Student: The target is a phage tail spike protein from Bacillota: MYTILDPDLNVCGVLDLDGKGCKFYNDIRSTKIADDQGKIWSDTLQISVPYGYRETAYMTNGYHLLKQGDDGRFYCYRIFSPEDEAAGSTHTKTVQAINLLAWDLTHIYVQPKTFSAANSQDAFEYILQRSGWEIGENDFFGGVKSLEFSSGNNAQYWLDQLTTQFSVEIRAYVEVYNGKIVRKLIDIVEELGESEGRRFEYSHDLLGVTRTGDDSQMYTKLY

The starting design is a 65-residue minibinder: SGEDIIAMARELAELYPRLDEPSRELRRRVERLVEAVEDDGDLDPITRNQLDLAIAVIKVLLDRQ

Backbone model:
């Protein structure tokens, strides 16, 4: 199931609500940390839907897609692709979306500042201060550093610098209450753990359990 | 409990195909489902959030005129 949010982050539709309504196909979520250039975070979504549903009209630039991840957290993706004609030879519409944090930080300037001593909390709070994003978990890995934020770069550039300099990994997610996003959260940790997938398999697809009509085994014993 | 979660999920599955034909009975079933989720003290936070989101979607679709 994906939930569709309008440009104001209000629920306006759904894809595959318990096997009903507008379906989706070939959803590809790519979350990457590139070690060859440091710890560069990227989180993108590609997804296809059929034409002929009201939801097809919502699958456009400026709308959002919300997905519950394997860890039980809600991940929000802003649609940015002009792919309306991408499926001209098929009966499906394909869209590209980016994690809402990456979208929001691309549009924010960071004022010049020098820190003689900053931990990850200090540094990330500084780049997030006008974004509406807040820090959730922080293990304070990477210690204290001398940092200089120069002019001419957006907050997304500085996010990539900070993840590299502190040797940390992030996840960017949202909290939802009563059909609305109420918090935007970033966690900062040494390494995103394998154990976070275990709990999600139990509650991964509650609506999927309804479609199968059974209580499928939810435990991952490989941890 | 896992039986209560399955019962709630089945109610969602029965409500969704009927949202194009709203009735007083359908709205009452949605209200009872909301109460069942709220009153279930044994729901883990992840399952509660998933049910709450599914209910929010159903309410939006019911109010669409």
């Amino acid at each position: 199931m994906y939930t569709i949010l309008d440009p104001d982050l209000n629920v306006c539709g759904v894809l595959d609500l318990d096997g009903k309504g507008c379906k989706f196909y070939n959803d590809i979520r790519s979350t990457k940390i590139a070690d060859d250039q440091g710890k560069i975070w990227s989180d993108t979504l590609q997804i296809s839907v059929p034409y002929g549903y009201r939801e097809t009209a919502y699958m456009t630039n400026g709308y959002h897609l919300l997905k519950q991840g394997d860890d039980g957290r809600f991940y929000c993706y802003r649609i940015f692709s002009p792919e309306d004609e991408a499926a001209g030879s098929t009966h499906t519409k394909t869209v590209q979306a980016i994690n809402l944090l990456a979208w929001d930080l691309t549009h924010i300037y960071v004022q010049p500042k020098t820190f003689s001593a900053a931990n990850s909390q200090d540094a990330f709070e500084y780049i997030l201060q006008r974004s509406g994003w807040e820090i959730g978990e922080n293990d304070f890995f990477g210690g204290v550093k001398s940092l200089e934020f120069s002019s001419g770069n957006n907050a997304q550039y500085w996010l990539d610098q900070l993840t590299t300099q502190f040797s940390v990994e992030i996840r960017a997610y949202v909290e939802v209450y009563n059909g609305k996003i109420v918090r935007k959260l970033i966690d900062i940790v040494e390494e995103l753990g394998e154990s976070e997938g275990r709990r999600f398999e139990y509650s991964h697809d509650l609506l999927g359990v309804t479609r199968t009509g059974d209580d499928s085994q939810m435990y991952t014993k490989l941890y | 409990s896992g039986e209560d979660i399955i019962a709630m999920a089945r109610e969602l599955a029965e409500l969704y195909p009927r949202l194009d034909e709203p009735s007083r009975e359908l709205r009452r079933r949605v209200e009872r489902l909301v109460e069942a989720v709220e009153d279930d003290g044994d729901l883990d936070p992840i399952t509660r959030n998933q049910l709450d989101l599914a209910i929010a979607v159903i309410k939006v679709l019911l109010d669409r005129q």

Where do they meet?

Tutor: The complexes are modelled and every outcome is a prediction drawn from them, so nothing here is measured. The binder's third helix lies across a largely nonpolar patch, formed mostly by target strands. Its Leu53 rests against the target's Thr3, Leu66 and Phe74, its Val57 against Val14 and Leu17, and its Val60 against Val11 and Cys12. Binder Ile46, Asn49, Gln50 and Arg64 flank these, and Tyr16 reaches over from the first helix.

Student: What happens with arginine 10 to serine?

Tutor: The mutant is about level by the score, so the starting design remains the baseline, our best so far. Arg10, in the first helix, has no consistent target partner, and serine only grazes target Thr210. The pose shifts, adding contacts with target Phe200 and Leu207, to no evident benefit.

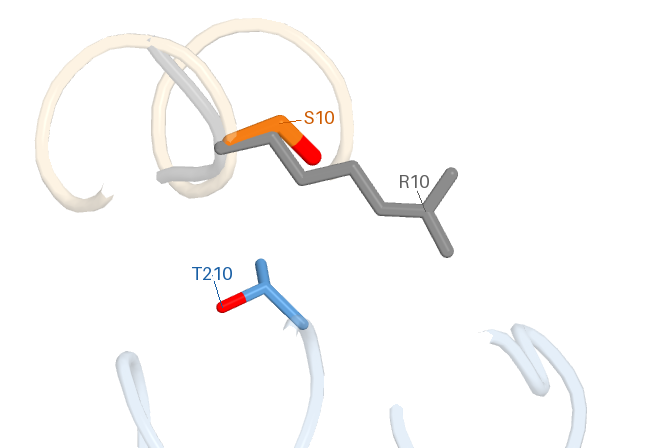
Arginine 10 to serine near target Thr210, with the old binder laid onto the new pose, the old side chain gray, the new one orange and the target blue. Here and below, any dashes link polar atoms that lie close in one sampled model; some don't hold up in repeat predictions, and the text doesn't count them.

Student: And isoleucine 5 to leucine together with proline 17 to aspartate?

Tutor: That pair is inferior by the score. In the baseline's first helix, Ile5 makes no lasting target contact and Pro17 just brushes target Lys20. The mutant cannot be placed reliably on the target, and neither replacement can be singled out.

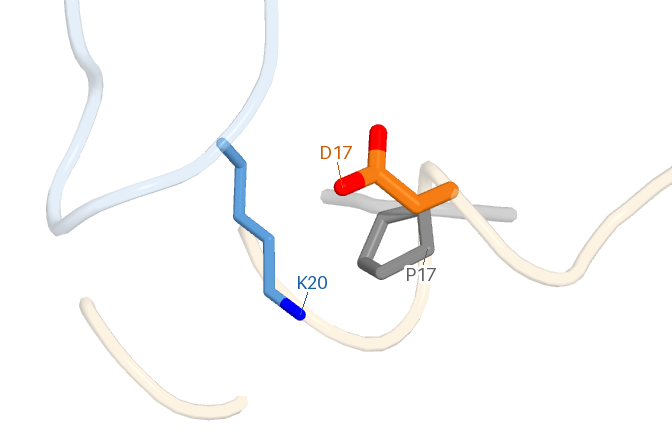
Proline 17 to aspartate, with target Lys20.

Student: What about alanine 13 to asparagine with arginine 64 to leucine?

Tutor: Also inferior by the score, with an uncertain pose. Ala13 has no regular partner, but Arg64 hydrogen-bonds to the backbone of target Cys12 and lies against target Arg54, despite their like charges. Leucine's side chain cannot make that bond, which may matter, though either replacement could be responsible.

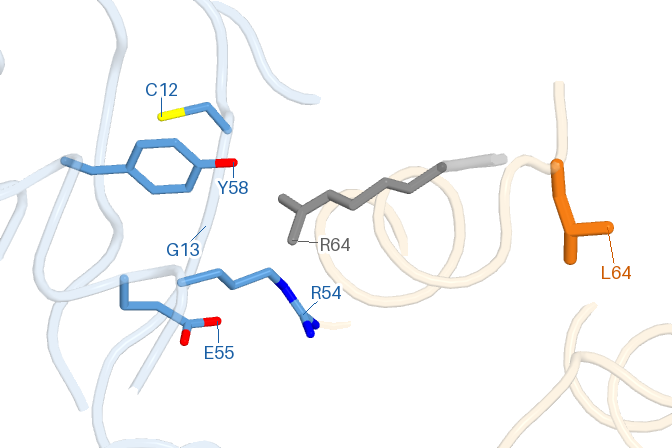
Arginine 64 to leucine, laid onto the earlier pose beside target Cys12, Arg54 and Glu55.

Student: How does valine 34 to threonine fare?

Tutor: It is superior by the score and becomes the baseline. A hydroxyl takes the place of a methyl group in the second helix, and the pose shifts. Neither residue touches the target consistently, so direct contacts don't explain the gain.

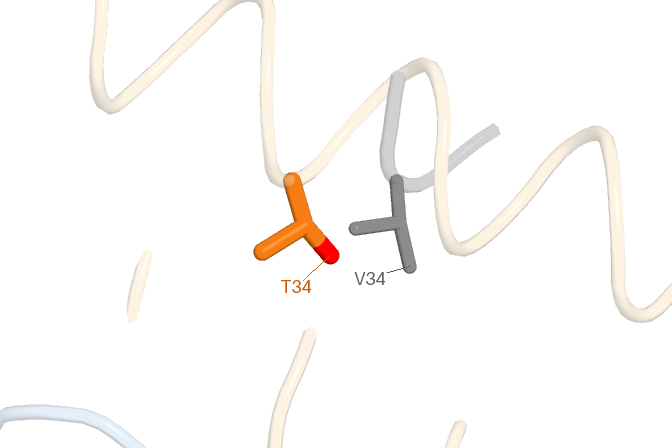
Valine 34 to threonine, with no target residue near enough to draw.

Student: Leucine 12 to isoleucine?

Tutor: By the score it is far inferior. Leu12, in the first helix, only skims target Leu206, yet the mutant has no dependable pose. So light a contact explains little. Isoleucine branches next to the backbone and may disturb the binder's own helix or packing.

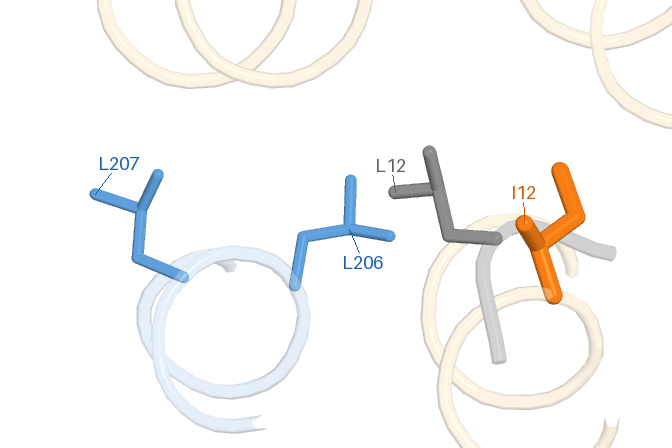
Leucine 12 to isoleucine, near target Leu206 and Leu207.

Student: What does isoleucine 46 to glutamate do?

Tutor: It gives a far inferior mutant by the score, with no trustworthy placement. Ile46, early in the third helix, sits against target Gly72 and Arg198. A nearby arginine might seem to invite glutamate, but the likelier reading is that nonpolar packing matters here and partly burying a charge is costly.

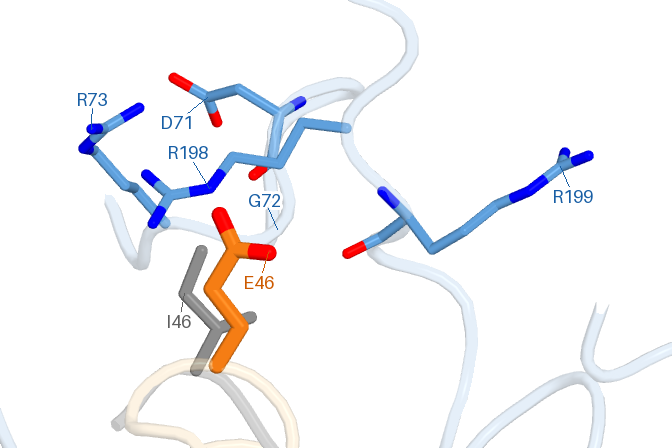
Isoleucine 46 to glutamate, laid onto the earlier pose near target Asp71, Gly72 and Arg198.

Student: Take tyrosine 16 to tryptophan with aspartate 44 to alanine.

Tutor: Together they are far inferior by the score, and the pose is unresolved. Tyr16 leans on target Leu17 and Leu207, while Asp44, in a binder loop, has no stable target contact. The larger ring may not fit, or the loop may need its aspartate; this mutant cannot separate the two.

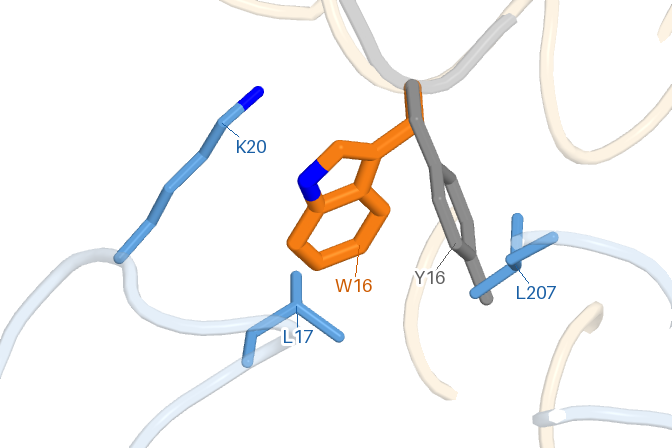
Tyrosine 16 to tryptophan, laid onto the earlier pose beside target Leu17, Lys20 and Leu207.

Student: And arginine 64 to leucine by itself?

Tutor: Far inferior by the score, again without a reliable pose. In this baseline, Arg64 forms a salt bridge with target Glu55 besides its contacts with Cys12 and Arg54. Leucine offers neither charge nor a side-chain hydrogen bond, and probably suits this polar edge poorly.

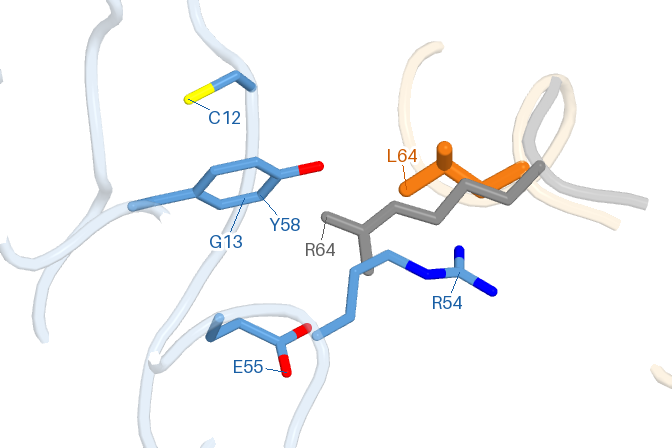
Arginine 64 to leucine, with target Cys12, Arg54 and Glu55.

Student: What about proline 17 to aspartate alone?

Tutor: This mutant is superior by the score, and Asp17 joins Thr34 in the baseline. Where proline has no steady partner, aspartate forms a salt bridge with target Arg211, and binder Leu12 now settles against target Leu206. The charge pair may help, as may removing proline from a helix. That casts suspicion on isoleucine 5 to leucine in the earlier pair, although the baselines differ.

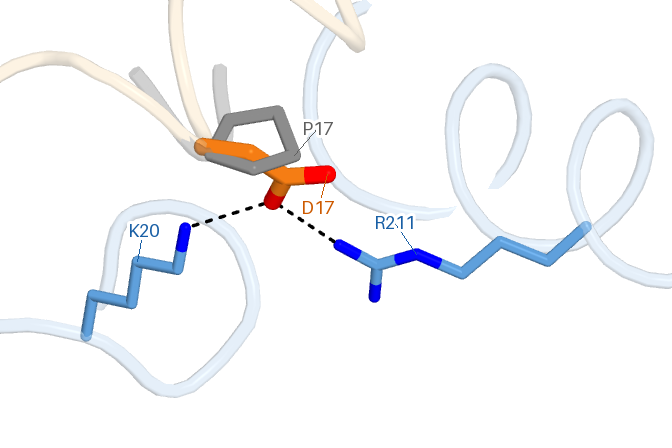
Proline 17 to aspartate, with target Lys20 and Arg211.

Student: How does arginine 64 to asparagine compare?

Tutor: It comes out inferior by the score, so arginine stays. Asparagine still touches target Arg54 but loses the Cys12 hydrogen bond and the Glu55 salt bridge, presumably because it is short and neutral. Elsewhere, binder Leu61 gains target Leu17, while contacts with target Phe200, Tyr202 and Leu207 are lost, so the cost may not be purely local.

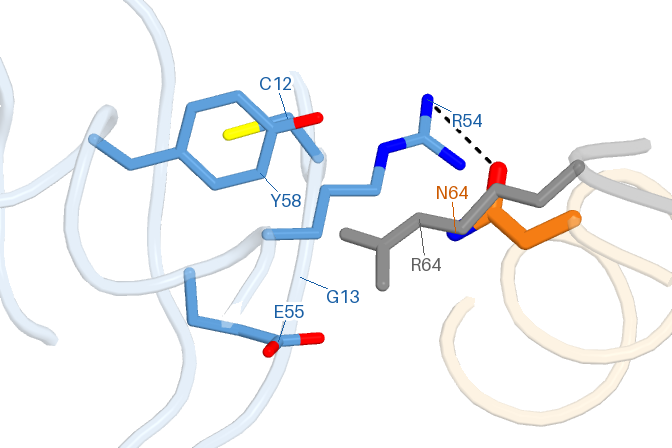
Arginine 64 to asparagine, beside target Cys12, Arg54 and Glu55.

Student: Alanine 56 to glutamine?

Tutor: That replacement is far inferior by the score. Ala56, in the third helix, fits against target Val11, and with glutamine the binder has no convincing placement. There is probably too little room for a long polar side chain against that nonpolar surface.

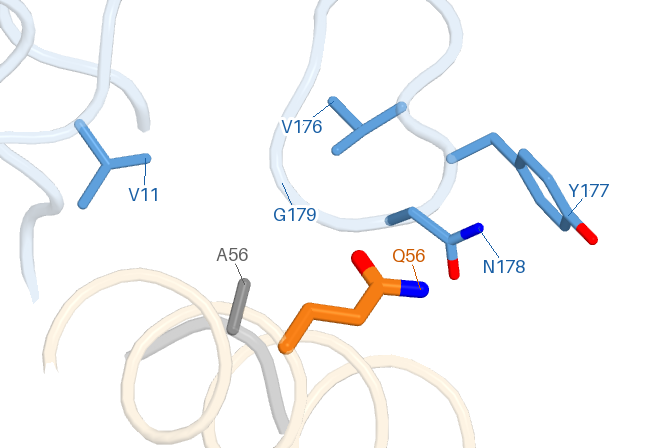
Alanine 56 to glutamine, near target Val11, Val176 and Tyr177.

Student: What comes of leucine 53 to valine?

Tutor: It is far superior by the score and is carried forward. Leu53 contacts target Thr3, Leu66, Phe74 and Tyr202; valine keeps Leu66 and Phe74 and trades the others for Val176. As the pose shifts, binder Asn49 leaves Phe74 and hydrogen-bonds to the backbone of target Val174. The first helix loses contacts with target Leu207 and Tyr219, and its Asp17 approaches the like-charged target Asp18. The smaller side chain may let the third helix seat well enough to outweigh those costs.

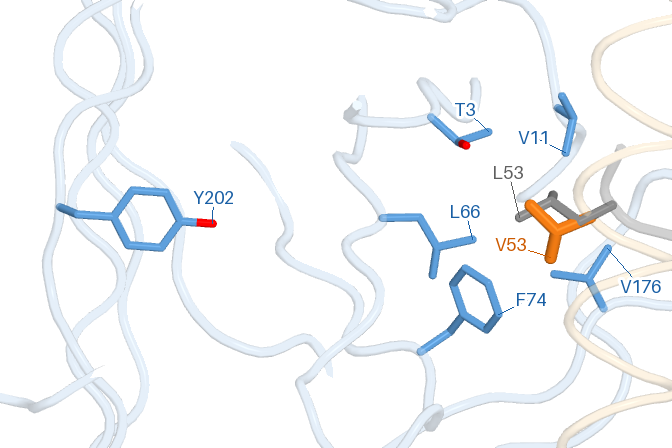
Leucine 53 to valine, among target Leu66, Phe74 and Val176.

Student: And alanine 13 to lysine?

Tutor: Inferior by the score, so it is dropped. Alanine has no persistent target contact, and lysine merely grazes target Tyr223. The pose moves and binder Tyr16 comes off target Leu17, suggesting that the long side chain disturbs the fit for little return.

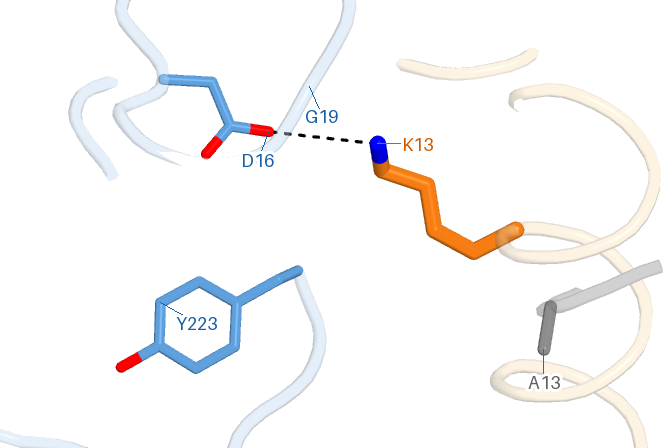
Alanine 13 to lysine, near target Asp16, Gly19 and Tyr223.

Student: What about aspartate 52 to asparagine with leucine 61 to tryptophan?

Tutor: The pair is superior by the score, and both third-helix replacements enter the baseline. Asp52 only brushes target Val176 and Tyr177, whereas asparagine, whose amide can donate a hydrogen bond, bonds to the Val176 backbone. Leu61 touches target Val14; tryptophan instead lies against target Lys20, whose long side chain suits a broad ring. In the shifted pose, Lys20 also bonds to the backbones of binder Tyr16 and Leu19. Tyr16 moves its packing from target Leu17 to Lys20, and binder Asp17 draws away from target Asp18. Neither replacement can take the credit alone.

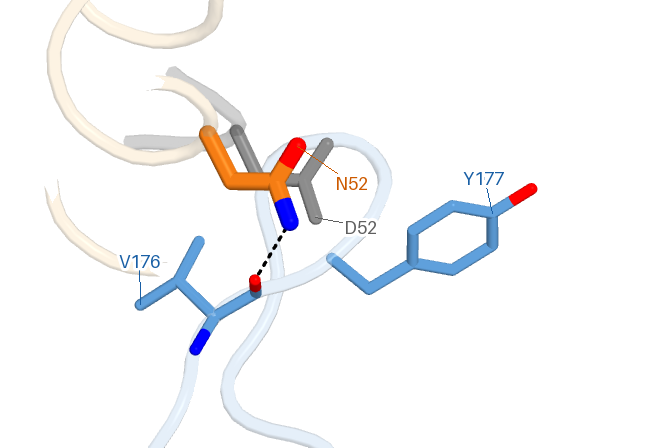
Aspartate 52 to asparagine, with target Val176 and Tyr177.

Student: How does glutamine 50 to glycine do?

Tutor: It roughly ties by the score, so the baseline keeps glutamine. Gln50 hydrogen-bonds to target Gln68 and rests on Phe74, while glycine, in a shifted pose, scarcely reaches Phe74. The contacts don't explain the tie, except to suggest that these interactions are dispensable.

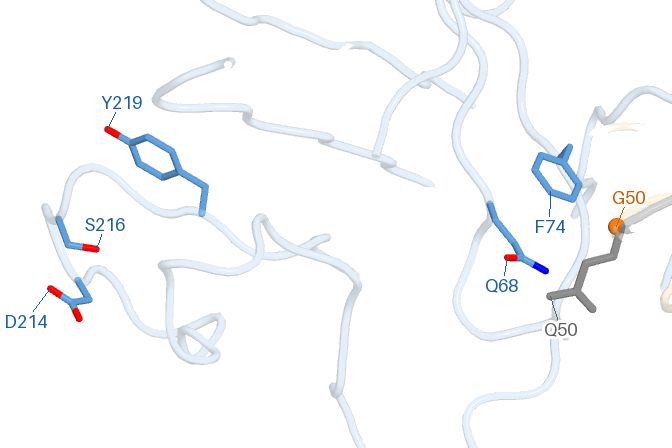
Glutamine 50 to glycine, near target Gln68 and Phe74.

Student: And arginine 64 to asparagine on this baseline?

Tutor: Here it is essentially unchanged by the score, and arginine is kept. Asparagine gives up the hydrogen bond and salt bridge and only skims target Cys12 and Arg54. The pose shifts, and binder Ile46 loses target Arg73. Since the same replacement is inferior on an earlier baseline, the newer contacts may make this end of the helix less critical.

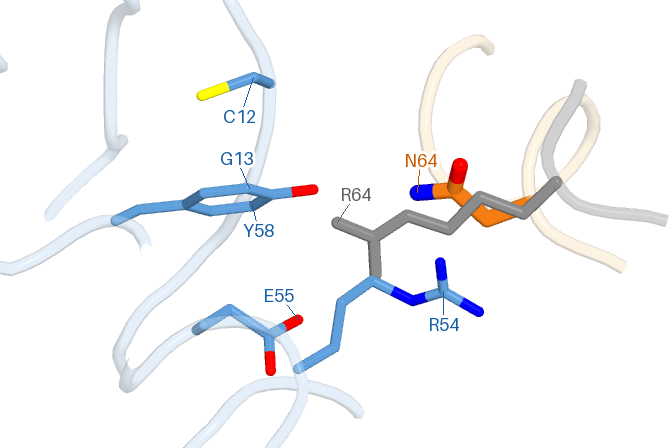
Arginine 64 to asparagine, with target Cys12, Arg54 and Glu55.

Student: Which design is best overall?

Tutor: The one combining proline 17 to aspartate, valine 34 to threonine, aspartate 52 to asparagine, leucine 53 to valine and leucine 61 to tryptophan. It is far superior to the start by the score, with a confidently predicted interface: SGEDIIAMARELAELYDRLDEPSRELRRRVERLTEAVEDDGDLDPITRNQLNVAIAVIKVWLDRQ

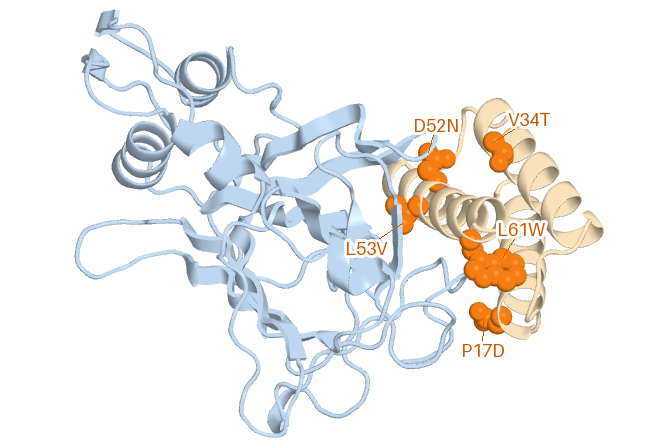
The whole final complex, with the target pale blue, the binder pale orange and side chains that differ from the start as orange spheres.

Student: So what does this target want from a binder?

Tutor: The predictions favor a third helix with a compact nonpolar face: Val53 against target Leu66, Phe74 and Val176, and Ala56, Val57 and Val60 over target Val11, Cys12 and Val14. Binder Ile46 covers target Gly72 and Arg73 at one end. At the other, Arg64 bonds to target Cys12 and Glu55, though asparagine is tolerated there in the final design.

Alongside, they favor the binder amides Asn49 and Asn52 bonding to the target backbone at Val174 and Val176, with binder Glu38 reaching target Tyr177. Binder Tyr16, Leu19 and Trp61 gather around target Lys20, although Trp61 and Asn52 are supported only as a pair. Thr34 and Asp17 are favored too, without being among the final interface's main contacts.

They argue against glutamate at binder position 46, a long polar residue at 56, leucine at 64, isoleucine at 12 and lysine at 13.